# Side-chain edits in a minibinder against a DUF2867 protein

The target was a DUF2867 domain-containing protein from Actinomycetes.

Target sequence: MEEEPMTIRSHSVADLPGTIREMPVPTTPLLARALPHVSWSDAFAVAVPAGQQVHEAQVWADAIFRESPPGWVRVLFAVREVIVRAVGIEPGHPTVFDTVERRHDEVLLGTDQRHLGFRASVLVEPGRVVVTTVVEVHNRRGSIYSAVVRRLHPMVVRSMLARAAQKMAVRA

Starting binder sequence: LAPLLLAMMIFLLKMVRYIEEMQERYERNREEGGEDPEEEEEEVARAASFAFYMAEFLMELISEISDEEFDELIRELERFLRR

The two are predicted to dock like this:
Amino acid sequence: MEEEPMTIRSHSVADLPGTIREMPVPTTPLLARALPHVSWSDAFAVAVPAGQQVHEAQVWADAIFRESPPGWVRVLFAVREVIVRAVGIEPGHPTVFDTVERRHDEVLLGTDQRHLGFRASVLVEPGRVVVTTVVEVHNRRGSIYSAVVRRLHPMVVRSMLARAAQKMAVRA
Amino acid sequence: LAPLLLAMMIFLLKMVRYIEEMQERYERNREEGGEDPEEEEEEVARAASFAFYMAEFLMELISEISDEEFDELIRELERFLRR
Repeated sequence: MEEEPMTIRSHSVADLPGTIREMPVPTTPLLARALPHVSWSDAFAVAVPAGQQVHEAQVWADAIFRESPPGWVRVLFAVREVIVRAVGIEPGHPTVFDTVERRHDEVLLGTDQRHLGFRASVLVEPGRVVVTTVVEVHNRRGSIYSAVVRRLHPMVVRSMLARAAQKMAVRA
Repeated sequence: LAPLLLAMMIFLLKMVRYIEEMQERYERNREEGGEDPEEEEEEVARAASFAFYMAEFLMELISEISDEEFDELIRELERFLRR
């Protein structure tokens, strides 16, 4: 027997703006086509004010993923460049997700690498924005990398969502 | 090359463990209503981002070695972790 509802139990009603929660991966057409074989996935939602107008999903994706790198990241890039040249490896590729497919309320971003496929979905819903990550591991080297990334990923995504929500609240 | 990769892998694993400890401390402080959680949350996020970037770089380097070299690297890492 269900508890007597005091209010409608819905993700759009209970949360204060800026609250971030992990949630089940949403079912969308873009995510259904994101990668041929999903090794793992997760989703995080940030609550946004109910009265805030819905922004295009690409605007949110830019706010979440297109931050300017801090100075310490630039130092790391310099060190990386030195090591790469010393070893004789061609200088690298960024980790920036390119937009793969775009709709008004959802965008899919991603990159394909030899060892891994990555996709991120930004879905704008009433009262919240959802970021979904989908990973396809192609081989054993990718498995090792993915194991590390999966442990770090929640902390990074939560931080990016929090900052994006603050930026969008100021603009409102 | 191999000693560099092993050192980077060990360092990365230690960083991940340290970051997880920072996250646990942050969660405890928030539950107790203690210090400014925003400052601690940002520190954890910065550390996690640094480790994420290092993992990507390590993956780039590891992609350039042979399967045999990779297997040797993993065996050396496992040996180190057991001691």

All structures and effects on binding were predicted by computer rather than measured.

## 1. E20R

The first edit reversed the charge of E20, in binder helix 1, which formed a salt bridge with target R151. The candidate scored below the starting design, which remained the baseline. R20 still lay against R151, but replacing an attractive pair with two positive charges probably accounted for the decline.

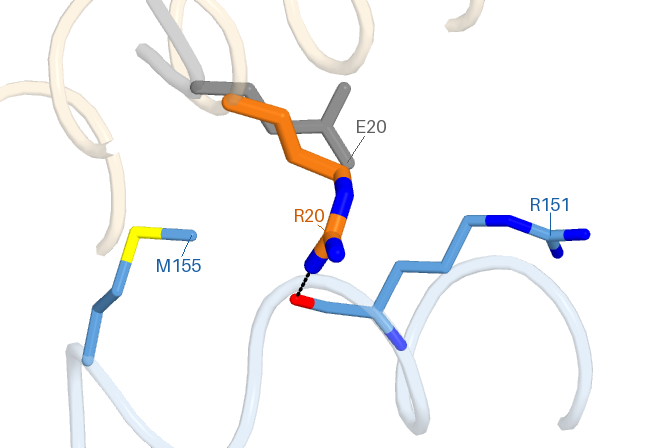
E20R beside target R151 and M155, with the old side chain in gray, the new one in orange and target residues in blue. Each close-up shows one of several predicted models, with close polar atoms joined by dashes; the text follows the consensus of the predictions, so the two can differ.

## 2. R46K

In binder helix 2, R46 only grazed target W72. Its replacement by lysine was predicted to be tolerated, and the baseline was unchanged. K46 rested more fully against the tryptophan, but either long, positive side chain appeared to serve.

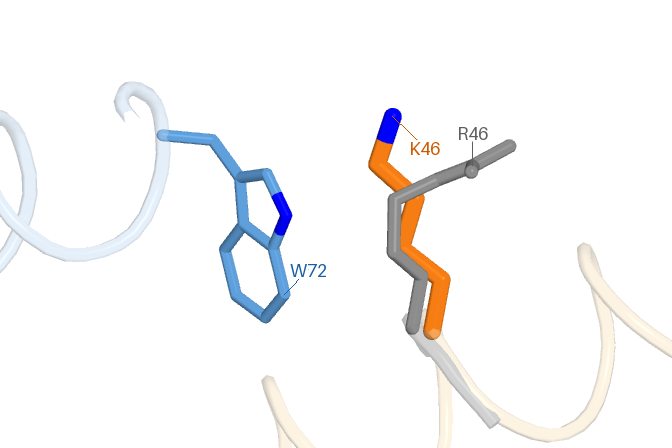
R46K next to target W72.

## 3. A48D, F52V and E56Q

Three helix 2 residues changed together. Binder A48 had touched target M155, F52 had touched V149, and E56 had lain against Y145 while hydrogen bonding to T95. The combination was predicted to be severely damaging and was discarded. The binder could no longer be placed reliably, leaving its contacts unknown. Burying a charge beside M155 was a plausible cause, although the other edits may have contributed.

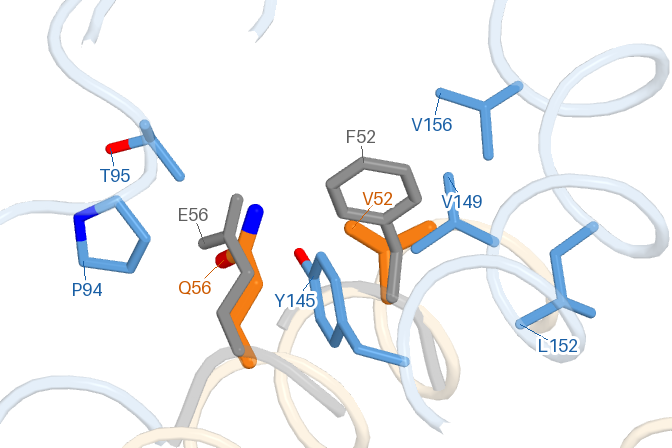
E56Q and F52V with target T95, Y145, V149 and L152.

## 4. F52M

Binder F52, the helix 2 residue touching target V149, became methionine. This edit was computed to be favorable and entered the baseline. M52 contacted target L152 and H153, while binder V16 and A55 both gained contact with target V148, and A51 lost its contact with L152. A flexible, nonpolar chain probably fitted this largely hydrophobic surface better than a rigid ring, letting its neighbors settle.

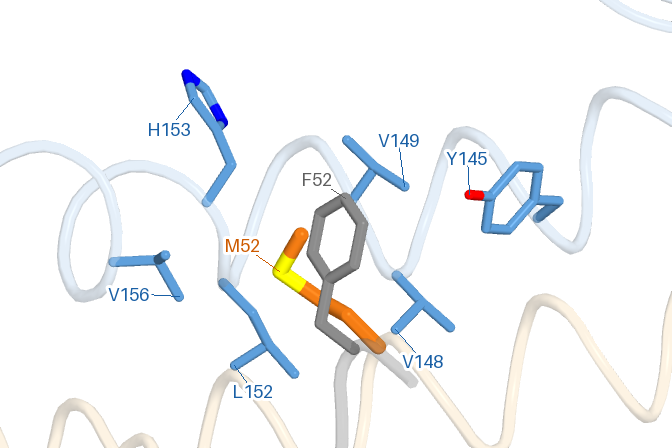
F52M among target V148, V149, L152 and H153.

## 5. A45E and S66D

Binder A45, in helix 2, sat just within reach of target M155, V156 and S159, and loop residue S66 made a backbone hydrogen bond to target R141. With both made acidic, the candidate scored below the baseline and was dropped. E45 pressed against S159, and D66 preserved the backbone bond. The contacts offered no clear explanation, although a carboxylate near M155 and V156 may have been costly to strip of water.

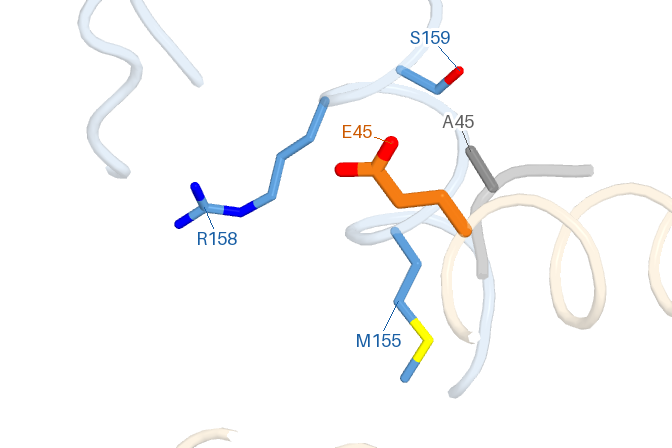
A45E facing target M155, R158 and S159.

## 6. F57L, M59R and E64Q

Before these helix 2 edits, binder F57 covered target R80, I83 and V84, M59 met H115 and Y145, and E64 met I89. The set was computed to be unfavorable and was not kept. L57 only brushed I83, whereas Q64 stayed on I89. R59 hydrogen bonded to target Q113 but brought its positive charge close to R80. Lost hydrophobic coverage, repulsion or both could have outweighed the new bond.

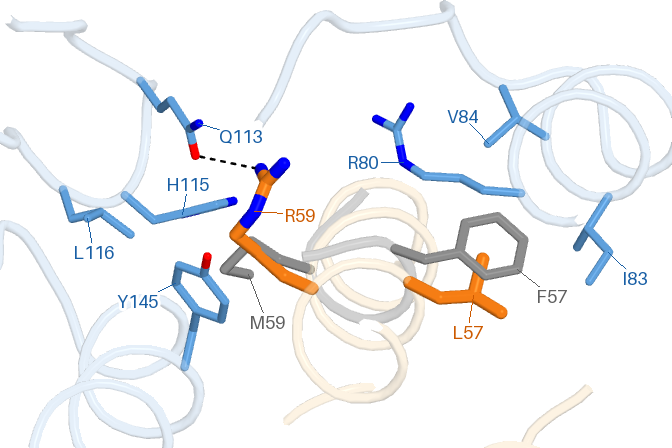
M59R and F57L with target R80, I83, V84, Q113 and Y145.

## 7. Y53Q

Glutamine replaced binder Y53, a helix 2 residue lying across target L76, F77 and R80. The candidate scored about level with the baseline, so tyrosine stayed. Q53 retained only L76 as a partner, suggesting that the ring's wider reach added little, or that a new contact between binder M52 and target V156 compensated.

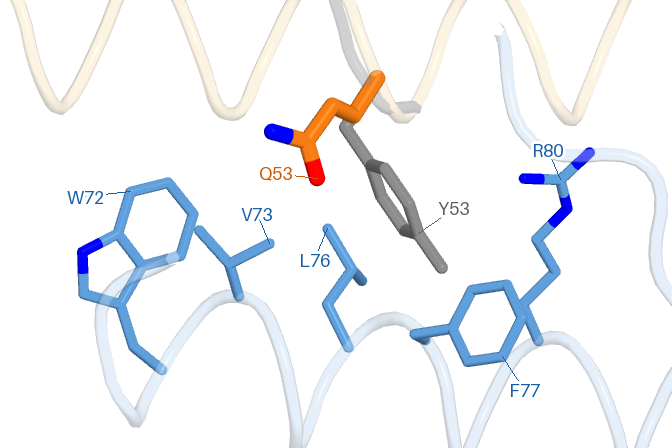
Y53Q near target L76, F77 and R80.

## 8. Q23M and M59S

Binder Q23, in helix 1, leaned on target M155, and M59, in helix 2, on target H115 and Y145. Editing them to methionine and serine was predicted to be neutral, and neither edit was adopted. M23 remained on M155, while the shorter S59 reached only Y145. Target M155 also gained binder Y26 as a neighbor and lost I19 and A48, so gains and losses may have cancelled.

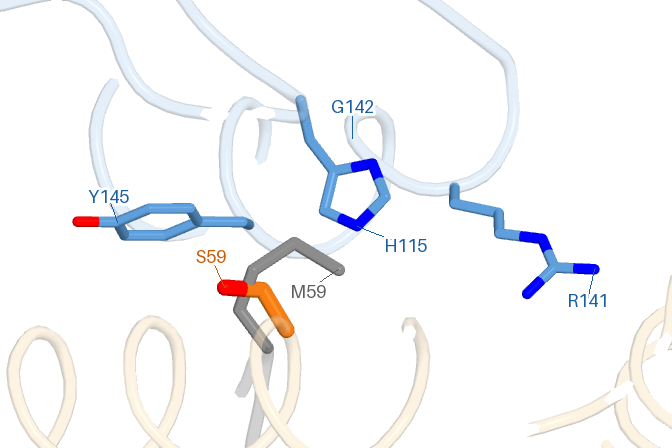
M59S beside target H115 and Y145.

## 9. A48E and E64D

This candidate altered two helix 2 residues of the binder: A48, which contacted target M155, and E64, which contacted target I89. It scored far below the baseline and was set aside. No dependable binding arrangement emerged. As in candidate 3, an acid occupied position 48, suggesting that the surface around M155 could not accommodate its charge or bulk, although neither edit at that position was tested alone.

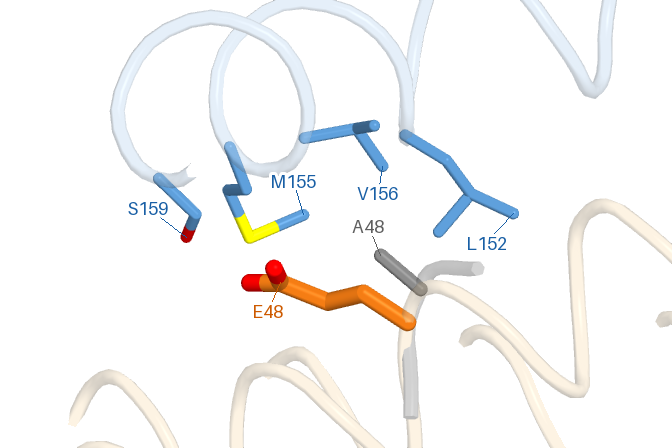
A48E with target L152, M155, V156 and S159.

## 10. A45I, E60D and S63Q

Along binder helix 2, A45 skimmed target M155, V156 and S159, E60 formed a salt bridge with R80, and S63 hydrogen bonded to R114 and H115. Together the edits were predicted to be damaging, and the baseline stood.

I45 contacted M155 and S159, D60 kept the salt bridge, and Q63 kept the bond to R114 but not to H115. Elsewhere, binder V44 left target M155, and binder E56 lost its bond to target T95. Added bulk at 45 or 63 may have displaced the helix.

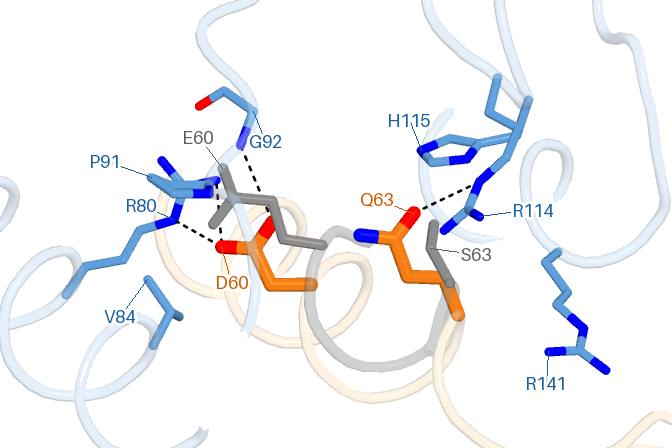
E60D and S63Q with target R80, G92, R114 and H115.

## 11. F50M and I62L

Both edits exchanged one nonpolar residue for another in helix 2. Binder F50 had rested on target W72 and L76, and I62 had met target R141 through packing and a backbone hydrogen bond. The pair was predicted to be advantageous and was carried forward.

M50 and L62 kept the same partners, so their own contacts did not explain the gain. A subtle reseating of the helix was possible, since binder S49 now reached target W72, M52 reached V156, and E56 hydrogen bonded to Q113. Neither edit could be credited alone.

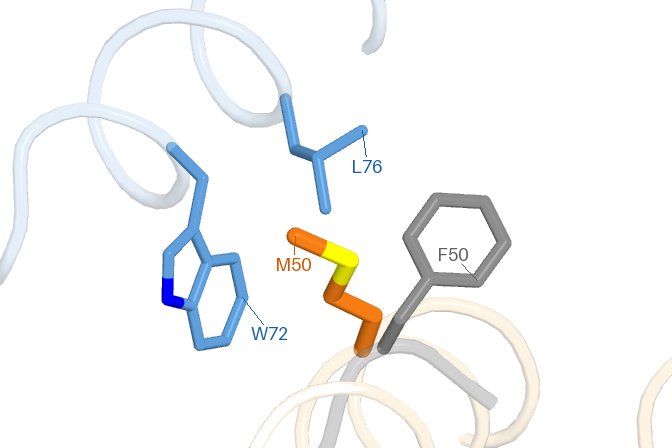
F50M against target W72 and L76.

## 12. Y53V and S63W

In helix 2 of the new baseline, Y53 touched target L76 and R80, and S63 hydrogen bonded to target R114. Substituting valine and tryptophan was computed to be unfavorable, and both edits were dropped. V53 met target F77 and R80, while W63 lay on R114 and H115 without the hydrogen bond. Binder E60 also lost a bond to the backbone of target G92. As in candidate 10, enlarging residue 63 may have hurt, although valine's weak helix-forming tendency offered another explanation.

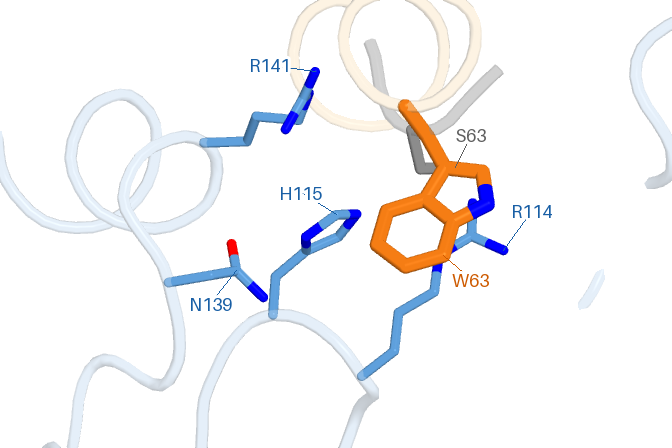
S63W beside target R114 and H115.

## 13. E42D

Binder E42, in helix 2, made only glancing contact with target R163. Shortening it to aspartate was predicted to be tolerated and left the baseline as it was. D42 instead brushed target S159, so neither acid seemed to engage the target firmly in this setting.

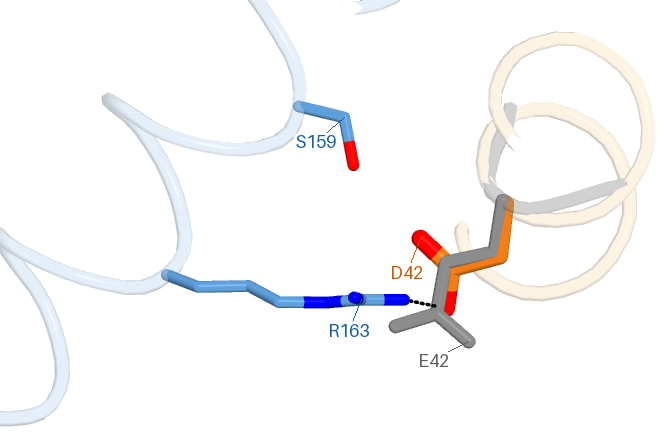
E42D near target S159 and R163.

## 14. E41R, E42D and M59L

E42D recurred with two other helix 2 edits. Binder E41 had been marginally in contact with target R158 and S159, as had E42 with R163, while M59 lay against target H115, G142 and Y145. The candidate scored above the baseline and replaced it.

R41 rested on target A162, and D42 now formed a hydrogen bond with S159 and a salt bridge with R163. L59 fitted against target H115, R141 and Y145. These interactions apparently outweighed a new approach of binder R30 to the similarly charged target R158. Because E42D alone had been neutral, the gain seemed to require at least one of its companions.

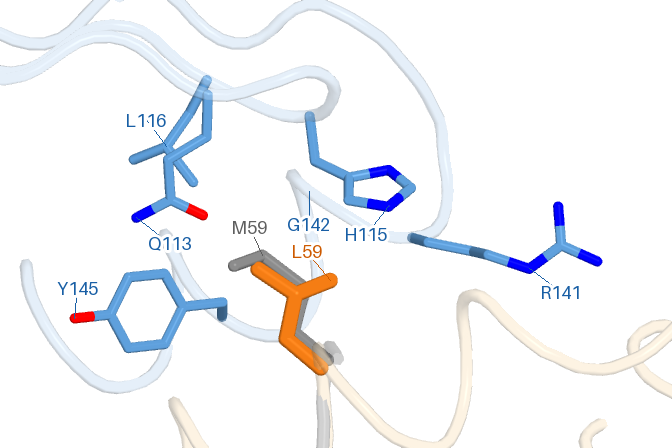
M59L among target H115, R141, G142 and Y145.

## 15. L61M

Late in helix 2, binder L61 scarcely reached target I89. Methionine there was computed to make no appreciable difference and was not retained. M61 made fuller contact with I89, but the salt bridge from binder D42 to target R163 and the packing of binder S63 against target H115 disappeared, perhaps offsetting it.

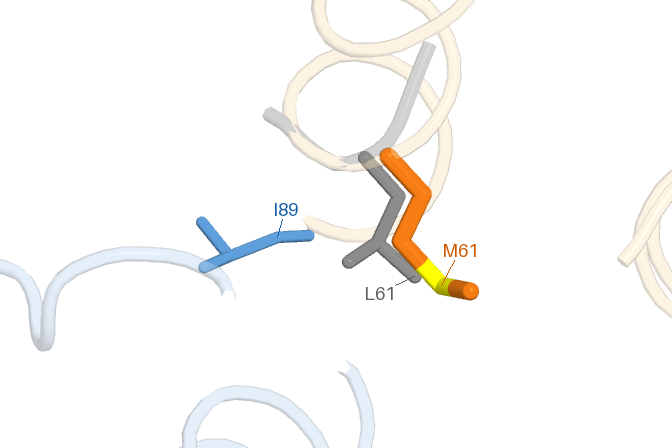
L61M next to target I89.

## 16. E38T

Threonine replaced binder E38, which hydrogen bonded to target Q166 from early in helix 2. The edit was predicted to be tolerated, and the baseline kept glutamate. T38 had no persistent target partner, implying that this peripheral bond was worth little, as is common where water competes for polar groups.

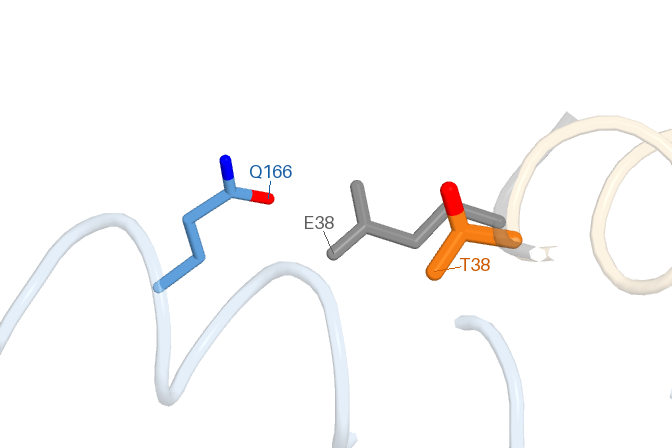
E38T with target Q166.

## 17. V44I

This edit added a carbon to binder V44, which abutted target M155 from helix 2. The candidate scored on a par with the baseline and was not taken forward. I44 had the same partner, so there appeared to be room for the extra bulk but little to gain from it.

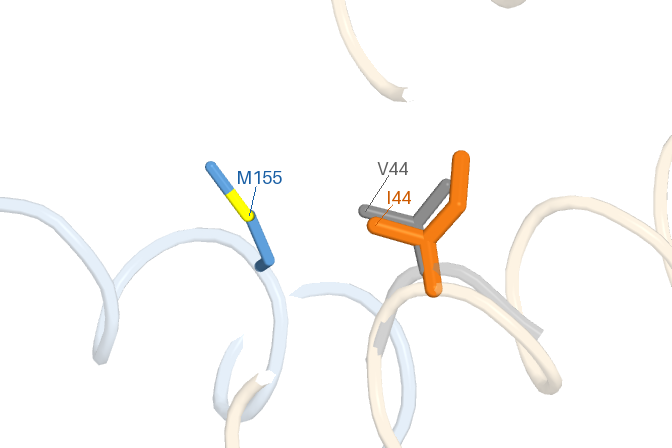
V44I against target M155.

## 18. M52Q and L59M

In helix 2, binder M52 spanned target V149, L152, H153 and V156, and L59 adjoined target H115, R141 and Y145. Introducing glutamine at 52 and restoring methionine at 59 was computed to be unfavorable, so the baseline held. Q52 touched only V149 and L152, whereas M59 kept the leucine's partners and added target G142. A polar amide on a hydrophobic surface was the likelier cause, although the reversion at 59 could not be excluded.

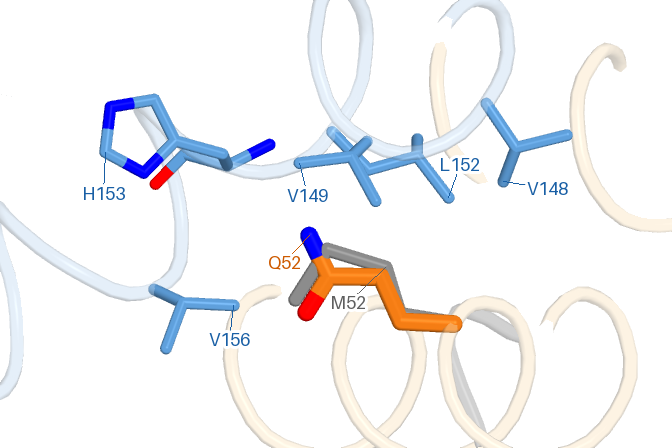
M52Q among target V149, L152, H153 and V156.

## The final design and the target's preferences

Candidate 14 was the best design, carrying E41R, E42D, F50M, F52M, M59L and I62L. It scored far above the starting design, and its interface was predicted with confidence.

Final binder sequence: LAPLLLAMMIFLLKMVRYIEEMQERYERNREEGGEDPEEERDEVARAASMAMYMAEFLLELLSEISDEEFDELIRELERFLRR

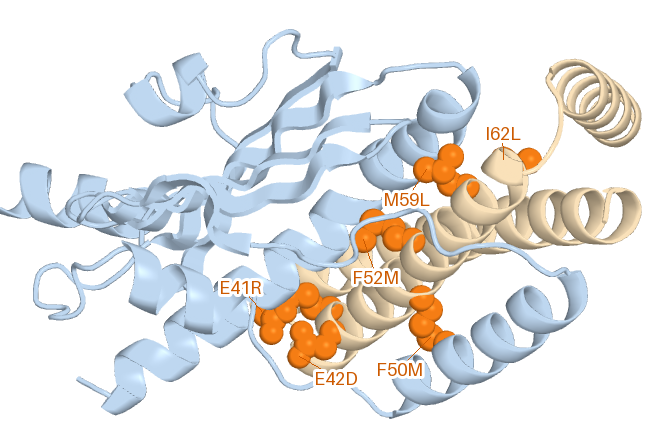
The final complex, with the target in pale blue, the binder in pale orange and side chains that differ from the start as orange spheres.

The predictions favored a binder whose helix 2, supported by L12, V16 and I19 of helix 1, presented nonpolar side chains to target Y145, V148, V149, L152, M155 and V156. Methionine at binder position 52 was the clearest preference, being the only edit favorable on its own. The best design also had alanine at 48 against target M155 and phenylalanine at 57 over target I83 and V84. Methionine at 50, leucine at 59 and 62, arginine at 41 and aspartate at 42 were favored only as parts of combinations.

Around this core, the predictions favored acids facing target arginines: binder E20 with R151, D42 with R163, E60 with R80, D67 with R141 and D71 with R140. Only the first pair was tested by charge reversal, which was unfavorable. Binder positions 38, 44, 46, 53 and 61 accepted the single edits tried without benefit.

The remaining cautions came from combined edits and were therefore less certain. The predictions argued against enlarging binder A45 or S63, shrinking F57, placing arginine at 59 near target R80, making position 52 polar and, most strongly, putting an acid at position 48.